# A nanobody at the strand edge of PqqD

A phenylalanine lay at the heart of this site on coenzyme PQQ synthesis protein D (PqqD), offering a nanobody both an aromatic ring to cover and a strand backbone to pair with.

Target sequence: MNANTLLSKVNVINEDLGEESLVLDQNNEMFFLNQTAKYLWEHCNGRTVSEVAGLLYDQCLDKDGLELSDIITDCLGAFEELEQRGFVKIRK

Starting nanobody: QLQLVESGGGLVQAGGSLRLSCTASGSVYGMGWFRQGPGKEREFVAYIIVDDGRIYYADSVKGRFTISRDNAKNTLYLQMNSLKSEDTAVYYCAAGQEDVVSKTVWGKGTRVTVSS

The two are predicted to dock like this:
């Protein structure tokens, strides 16, 4: 997975806690998604990793000291976790 | 492997109070309570994020239930006041060990029965 990887959201049974979510995988195992994972899962469909990272960057009110490259790195880590658990798919 | 040890369930009259406890054997990023009533799906009750202390409640328990945590004892509590027959359920302690995407670890559950 890299910054140009195109993603699909996997639709699952979920409970919205507000900033976080509970989700069920294909085996009915329950997972907790923190604020970042929830956002990535909800907004990844039809987007690359770098595009989703750009959406996060654009929402920051104080960008002082904040680098897009660091956000992309964090998003890559989180998307790898989501993909491993079956909540996100790599397209093509 | 993380272990969750629950206690405090029992029989209580409507309007009464009960306190549930859950001790975790290792580090957790979050802990909470879920419940499953007769013929119902398991549902969220309350959750606490360890690092920043953020607390979430299901609407059905707001104002009646209080979640708290003793960090020194690694123990989660649920104070249940003004109990109703609808609160009758098996209550499960739940914990997540990871920050971003965390598989839920479950306790065995403790039964709460509210009688009128």
């Amino acid at each position: 997975m890299n910054a140009n990887t195109l993603l699909s959201k996997v639709n699952v049974i979920n409970e919205d806690l507000g900033e976080e979510s509970l989700v069920l995988d294909q085996n009915n195992e329950m997972f907790f998604l923190n604020q970042t994972a929830k956002y990535l899962w909800e907004h990844c469909n039809g987007r690359t990793v770098s595009e989703v990272a750009g959406l996060l960057y654009d929402q920051c009110l104080d960008k002082d000291g904040l680098e897009l490259s660091d956000i992309i790195t964090d998003c890559l880590g989180a998307f790898e976790e989501l993909e491993q658990r079956g909540f996100v798919k790599i397209r093509k | 492997q993380l272990q969750l040890v629950e206690s405090g369930g029992g029989l209580v009259q409507a309007g009464g109070s009960l306190r549930l406890s859950c001790t975790a054997s290792g580090s957790v990023y979050g802990m909470g309570w879920f419940r499953q009533g007769p013929g119902k799906e398991r549902e969220f009750v309350a959750y606490i994020i360890v690092d920043d202390g953020r607390i979430y409640y299901a609407d059905s328990v707001k104002g009646r239930f209080t979640i708290s945590r003793d960090n020194a004892k690694n123990t989660l509590y649920l104070q249940m006041n003004s109990l109703k027959s609808e609160d009758t359920a098996v209550y499960y302690c739940a914990a997540g060990q990871e920050d971003v995407v965390s598989k839920t670890v479950w306790g065995k559950g403790t039964r709460v029965t509210v009688s009128s």

Numbering is sequential along each chain and follows no antibody scheme. All structures and changes in binding were predicted by computation, and none was confirmed by measurement.

That phenylalanine was the target's Phe32, covered at the start by the binder's Tyr47 and Ile49. Binder residues 100, 102 and 104 formed backbone hydrogen bonds with target Asn34, Phe32 and Met30, respectively. The binder's Val100 and Val101 leaned against a neighbouring helix, while its Arg54 and Lys103 met glutamates.

## 1. Ser102→Val

The Ser102→Val mutant was predicted to be a far weaker binder than the starting design. Serine had paired with the backbone of target Phe32, but with valine no reliable complex emerged. A branched side chain may have fitted poorly there.

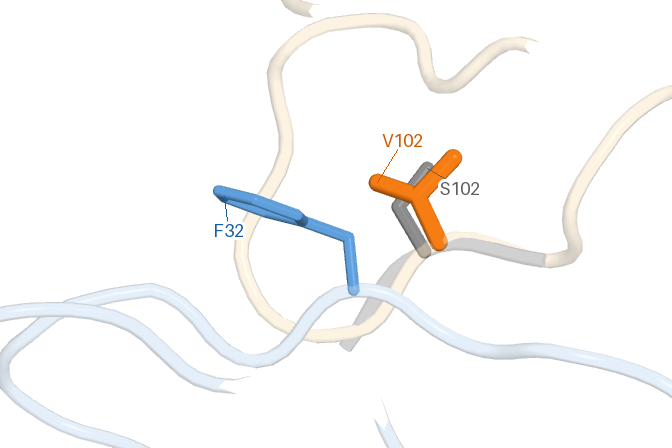
Ser102→Val beside target Phe32, with the old side chain gray, the new one orange and the target blue. Only one of the repeated predictions is pictured each time, with dashes for its possible hydrogen bonds; the text follows the consensus of the predictions, so the two can differ.

## 2. Val101→Arg

Val101→Arg sharply reduced predicted binding. Valine had nestled among the target's Leu33, Glu81, Leu82 and Arg85, whereas the mutant could not be placed with confidence. A long, charged side chain was probably too much for this partly hydrophobic recess.

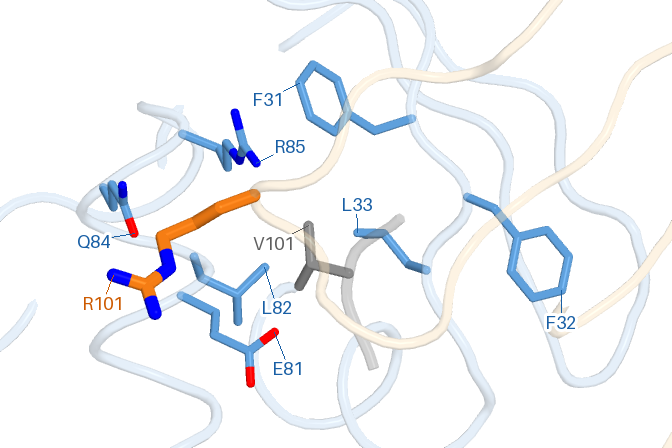
Val101→Arg laid onto the earlier design's pose, among target residues including Leu33, Glu81, Leu82 and Arg85.

## 3. Asp99→Ile

The effect of Asp99→Ile was a large drop in computed affinity. Aspartate had hydrogen-bonded to Asn34, in a target loop, through both backbone and side chain. The mutant's binding mode was uncertain, perhaps because a bulky, branched residue disturbed the local backbone.

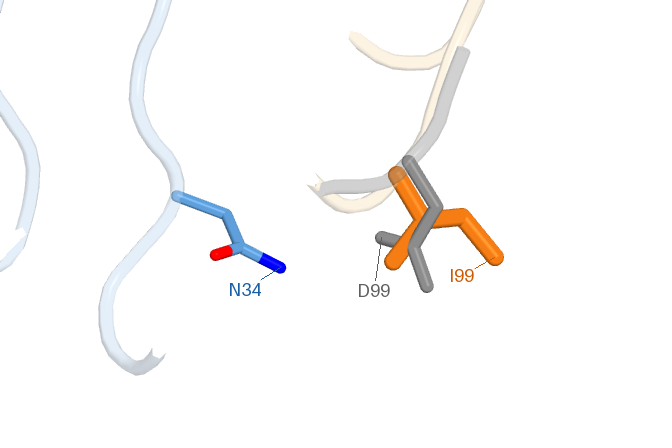
Asp99→Ile beside target Asn34.

## 4. Lys103→Glu

In the Lys103→Glu mutant, the modelled interaction was greatly weakened. Lysine had rested on target Phe31 and formed a salt bridge with Glu29. No dependable pose remained, plausibly because the mutation set one negative charge against another.

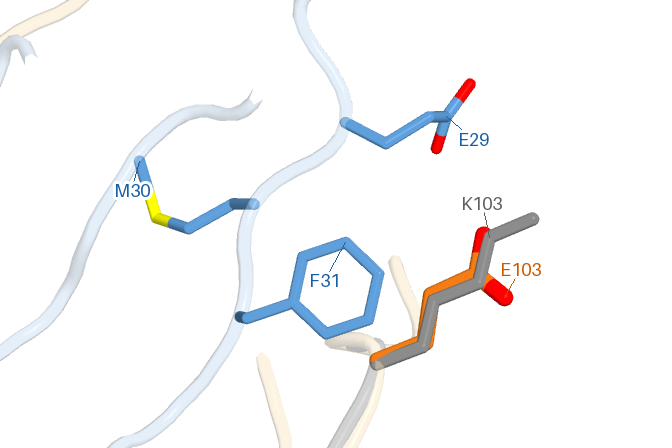
Lys103→Glu with target Glu29, Met30 and Phe31.

## 5. Ser102→Leu

For Ser102→Leu, the prediction was strongly unfavorable. Serine's backbone pairing with target Phe32 gave way to an uncertain complex, as with valine, suggesting limited room beside the strand.

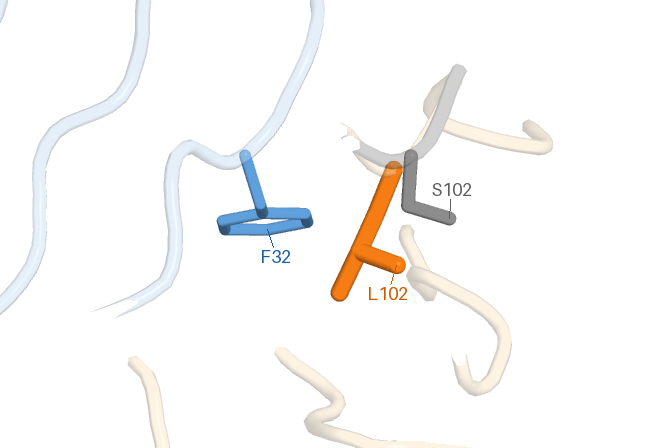
Ser102→Leu beside target Phe32.

## 6. Val100→Phe

Next to the starting design, the Val100→Phe mutant was predicted to bind better. Phenylalanine kept the backbone bond to target Asn34 and the packing against Ala78 and Glu81, and also reached Thr36, Ala37, Leu40 and Leu82. The ring apparently filled space between the helices, although the binder's Val101 lost touch with Glu81. The mutation was carried forward.

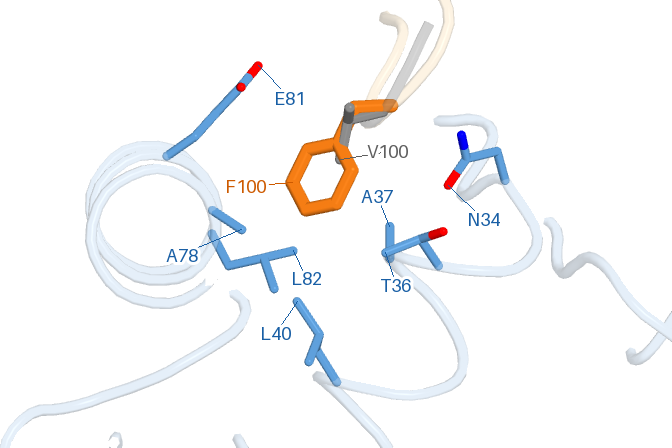
Val100→Phe among target Asn34, Thr36, Ala37, Leu40, Ala78, Glu81 and Leu82.

## 7. Val50→Ile

The Val50→Ile mutant was about level with the best design so far in predicted binding. Neither side chain made lasting contact with the target, and valine was retained.

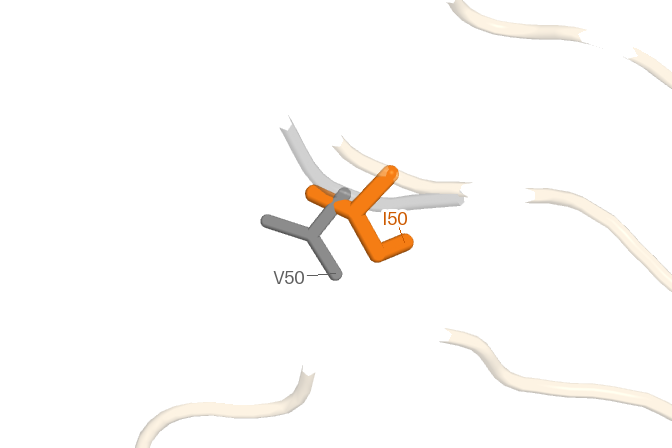
Val50→Ile, with no target residue close enough to be drawn.

## 8. Gly96→Ala

Gly96→Ala boosted predicted binding. Glycine had made no stable contact, whereas alanine's methyl group met target Phe32, probably filling a small gap. The binder's Tyr47 also gained contact with target Leu17 and Leu22, and its Ile49 with Glu20, while its Tyr56 and Val101 lost their packing against Glu20 and Arg85, respectively. Ala96 joined Phe100 in the best design so far.

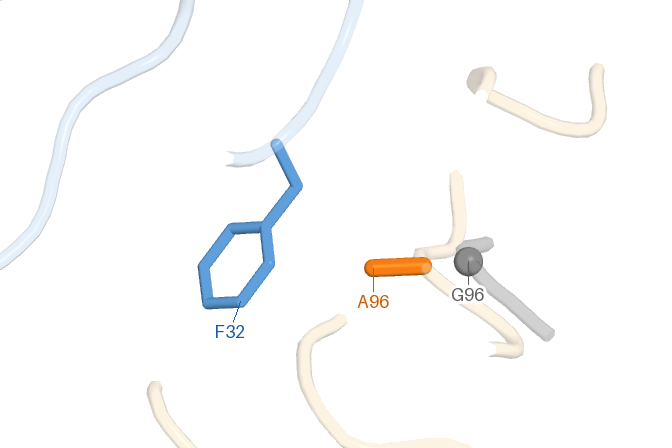
Gly96→Ala beside target Phe32.

## 9. Ile49→Tyr

What Ile49→Tyr did was lower the expected affinity steeply. Isoleucine had spanned target Glu20 and Phe32, but tyrosine kept only Glu20, and the binder's Tyr47 parted from Leu22. The larger ring seemed unable to reproduce the close hydrophobic fit around Phe32.

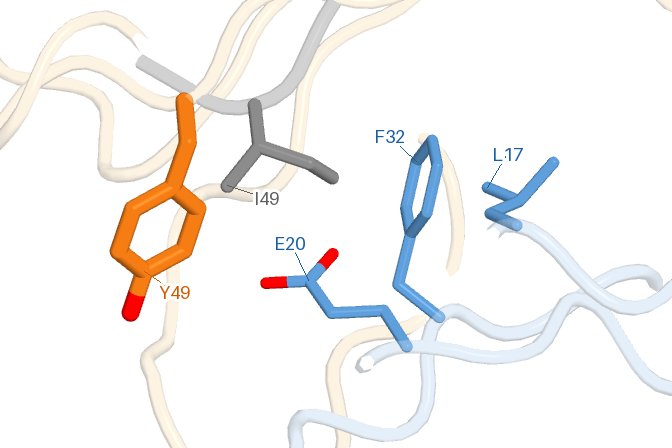
Ile49→Tyr with target Leu17, Glu20 and Phe32.

## 10. Arg54→Tyr

With Arg54→Tyr, the predicted interaction was much weakened. Arginine had formed salt bridges with the target's Glu19 and Glu20, while tyrosine merely grazed Glu19. A neutral ring was presumably a poor partner for this acidic patch.

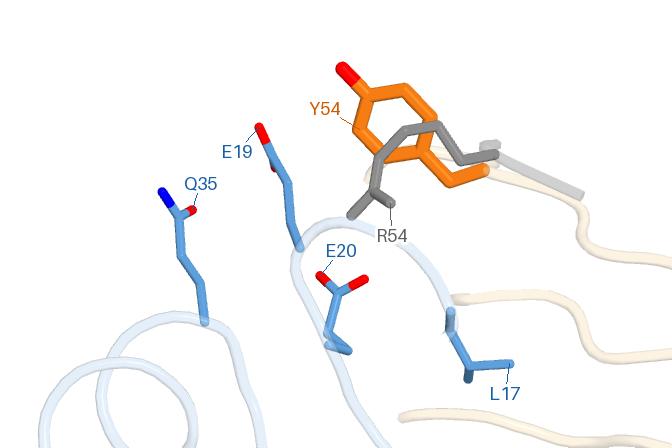
Arg54→Tyr with target Leu17, Glu19, Glu20 and Gln35.

## 11. Arg54→Ile

The computed verdict on Arg54→Ile was unfavorable. The salt bridges to target Glu19 and Glu20 vanished, and isoleucine found no steady partner, again suggesting that the charge mattered. The binder's Tyr29 gained contact with Phe32, but its Tyr47 left Leu17 and Leu22, and its Ile49 left Glu20.

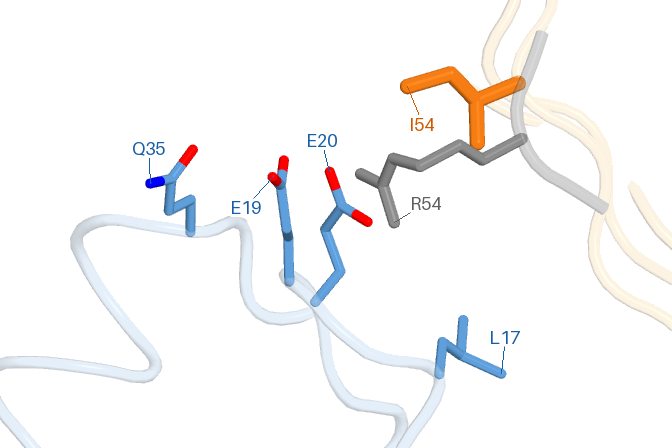
Arg54→Ile with target Leu17, Glu19, Glu20 and Gln35.

## 12. Ala96→Leu

Compared with the best design so far, the Ala96→Leu mutant was predicted to bind far worse. Leucine still touched target Phe32, but the binder's Tyr47 lost Leu17 and Leu22, and its Ile49 lost Glu20. Leucine's particular shape may have been awkward here, though the contacts did not establish a cause.

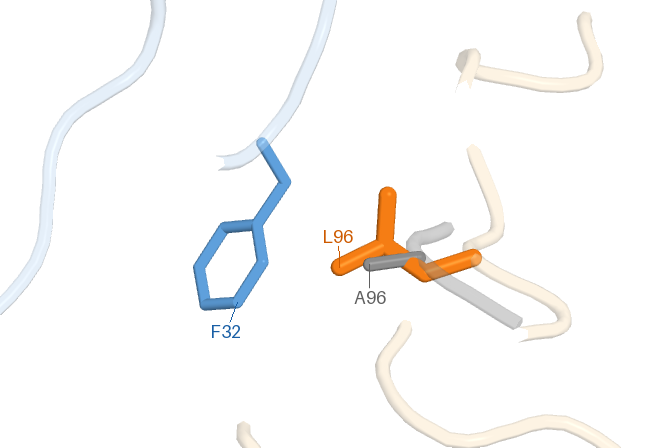
Ala96→Leu beside target Phe32.

## 13. Ser102→Val

The Ser102→Val mutant, this time carrying Ala96 and Phe100, was a weaker predicted binder than the best design so far. Valine kept the backbone bond to target Phe32 and added packing against it, and the binder's Tyr29 and Val101 also gained contacts. Its Asp99 lost a hydrogen bond to Asn34, but these changes did not clearly explain the decline.

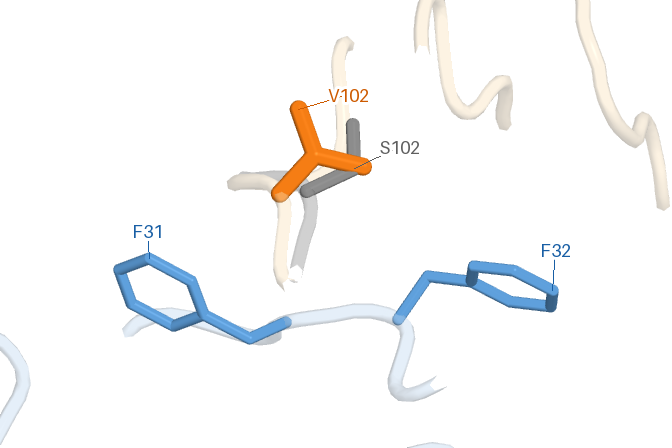
Ser102→Val with target Phe31 and Phe32.

## 14. Tyr47→Phe

Tyr47→Phe reduced modelled binding. Without its hydroxyl, the ring stayed on target Phe32 but left Leu17 and Leu22. Elsewhere, the binder's Tyr29 gained Phe32, while its Ile49 lost Glu20, its Val101 lost Phe31 and its Asp99 lost the backbone bond to Asn34. The hydroxyl may have helped to seat this face of the nanobody.

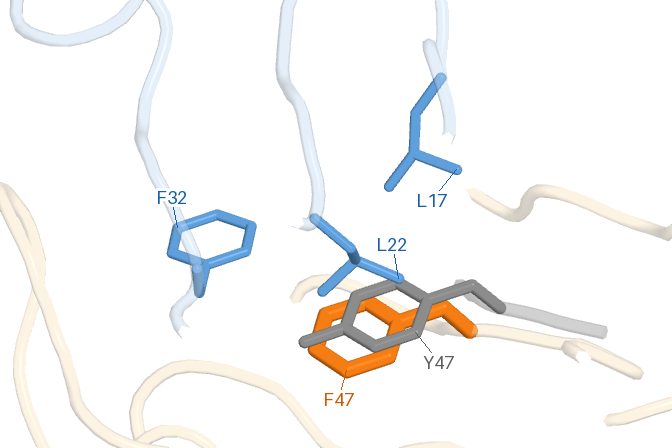
Tyr47→Phe with target Leu17, Leu22 and Phe32.

## 15. Lys103→Leu

As for Lys103→Leu, it left predicted affinity essentially unchanged. Leucine gave up the salt bridge but still lay against target Glu29 and Phe31, and the binder's Val101 regained Arg85. Positive charge thus appeared dispensable here, although negative charge had been poorly tolerated. Lysine was retained.

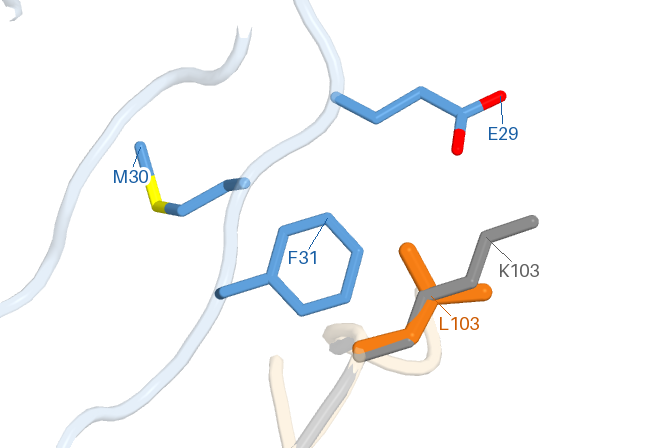
Lys103→Leu with target Glu29, Met30 and Phe31.

## 16. Asp99→Asn

In the Asp99→Asn mutant, the computed strength of the interaction was roughly preserved. The backbone hydrogen bond to target Asn34 survived, while the side-chain bond disappeared, implying that the latter contributed little. The mutation was not kept.

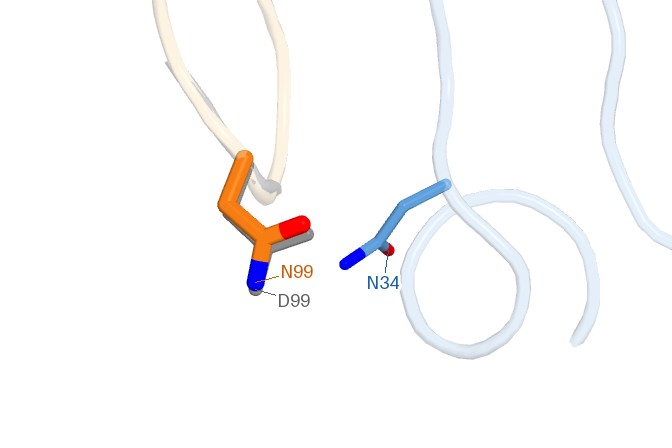
Asp99→Asn beside target Asn34.

## 17. Ala96→Ile

The prediction for Ala96→Ile was neutral. Like alanine, isoleucine touched target Phe32. The binder lost the same contacts as with leucine, but now its Tyr56 packed against Glu20, and its Asp99 and Phe100 against Asn34, possibly in compensation. Size alone therefore did not seem to govern this position. Alanine stayed.

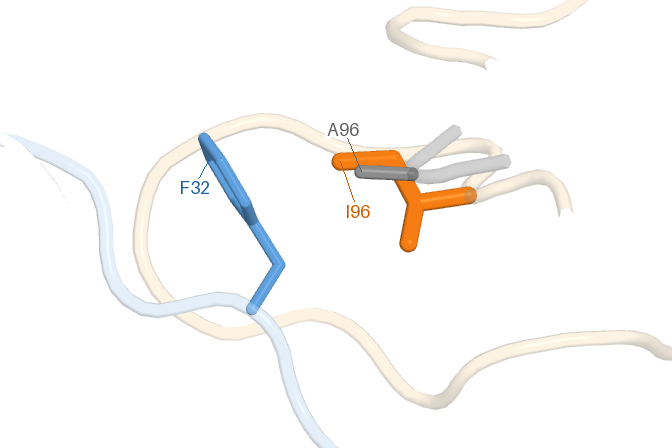
Ala96→Ile beside target Phe32.

## 18. Val101→Trp

Against the best design so far, the Val101→Trp mutant was expected to bind much worse. Valine had contacted target Phe31, Leu33 and Leu82. Tryptophan kept Phe31 but traded both leucines for Arg85 and Glu81, hydrogen-bonding to the latter, while the binder's Phe100 lost Glu81. The indole was probably too large to reach the hydrophobic floor of the recess.

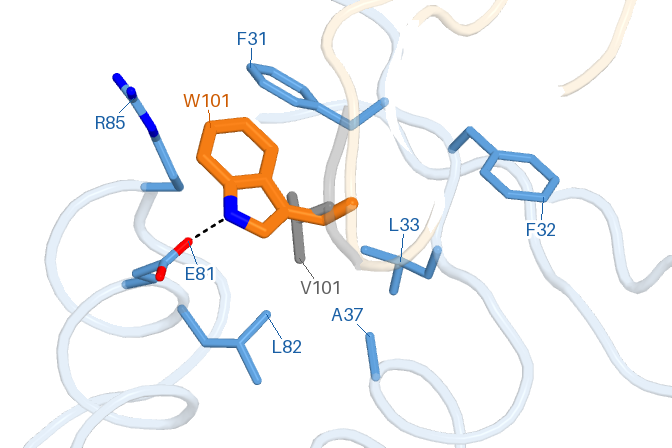
Val101→Trp among target residues including Phe31, Leu33, Glu81, Leu82 and Arg85.

## 19. Asp99→Gly

The Asp99→Gly mutant was predicted to be a stronger binder than the best design so far. Glycine kept only the backbone bond to target Asn34. The binder's Glu98 no longer sat near the like-charged Glu81, which its Val101 now touched, although its Phe100 lost Ala37 and Leu40. A more flexible backbone may have let the loop ease that repulsion. The mutation was kept.

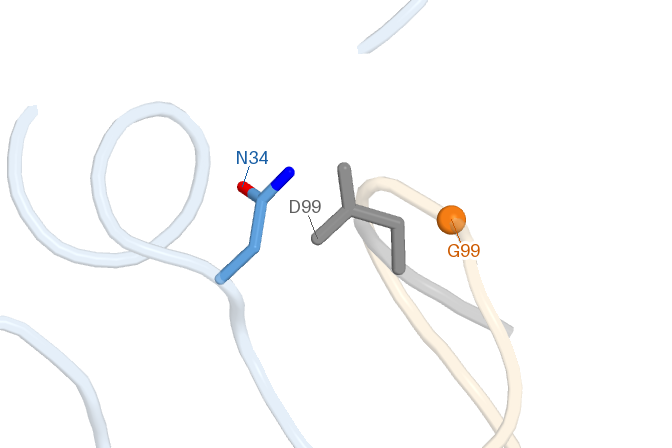
Asp99→Gly beside target Asn34.

## What the site asked of a binder

The best design overall carried Gly96→Ala + Asp99→Gly + Val100→Phe. It had a confidently modelled interface and was predicted to bind far better than the start.

Final sequence: QLQLVESGGGLVQAGGSLRLSCTASGSVYGMGWFRQGPGKEREFVAYIIVDDGRIYYADSVKGRFTISRDNAKNTLYLQMNSLKSEDTAVYYCAAAQEGFVSKTVWGKGTRVTVSS

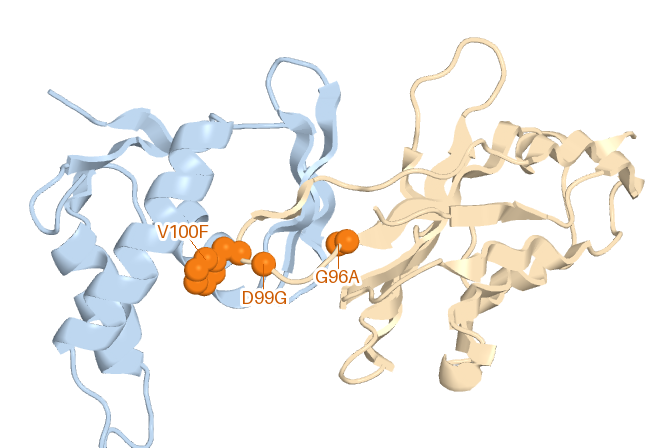
The whole final complex, with the target pale blue, the binder pale orange and the side chains that differ from the start as orange spheres.

The predictions favored a binder that paired its backbone with the target's Met30, Phe32 and Asn34 and matched each nearby side chain to the space available. That meant glycine at binder position 99, a phenyl ring at 100, a compact hydrophobic valine at 101 and a small serine at 102. Around target Phe32 they favored the binder's Tyr47, Ile49 and Ala96, with isoleucine tolerated at 96. Positive charge was preferred at binder position 54, facing Glu19 and Glu20, but was optional at 103.

By the same predictions, the residues to avoid in the binder were phenylalanine at 47, tyrosine at 49, tyrosine or isoleucine at 54, leucine at 96, isoleucine at 99, bulkier side chains at 101 and 102, and glutamate at 103, opposite the target's Glu29.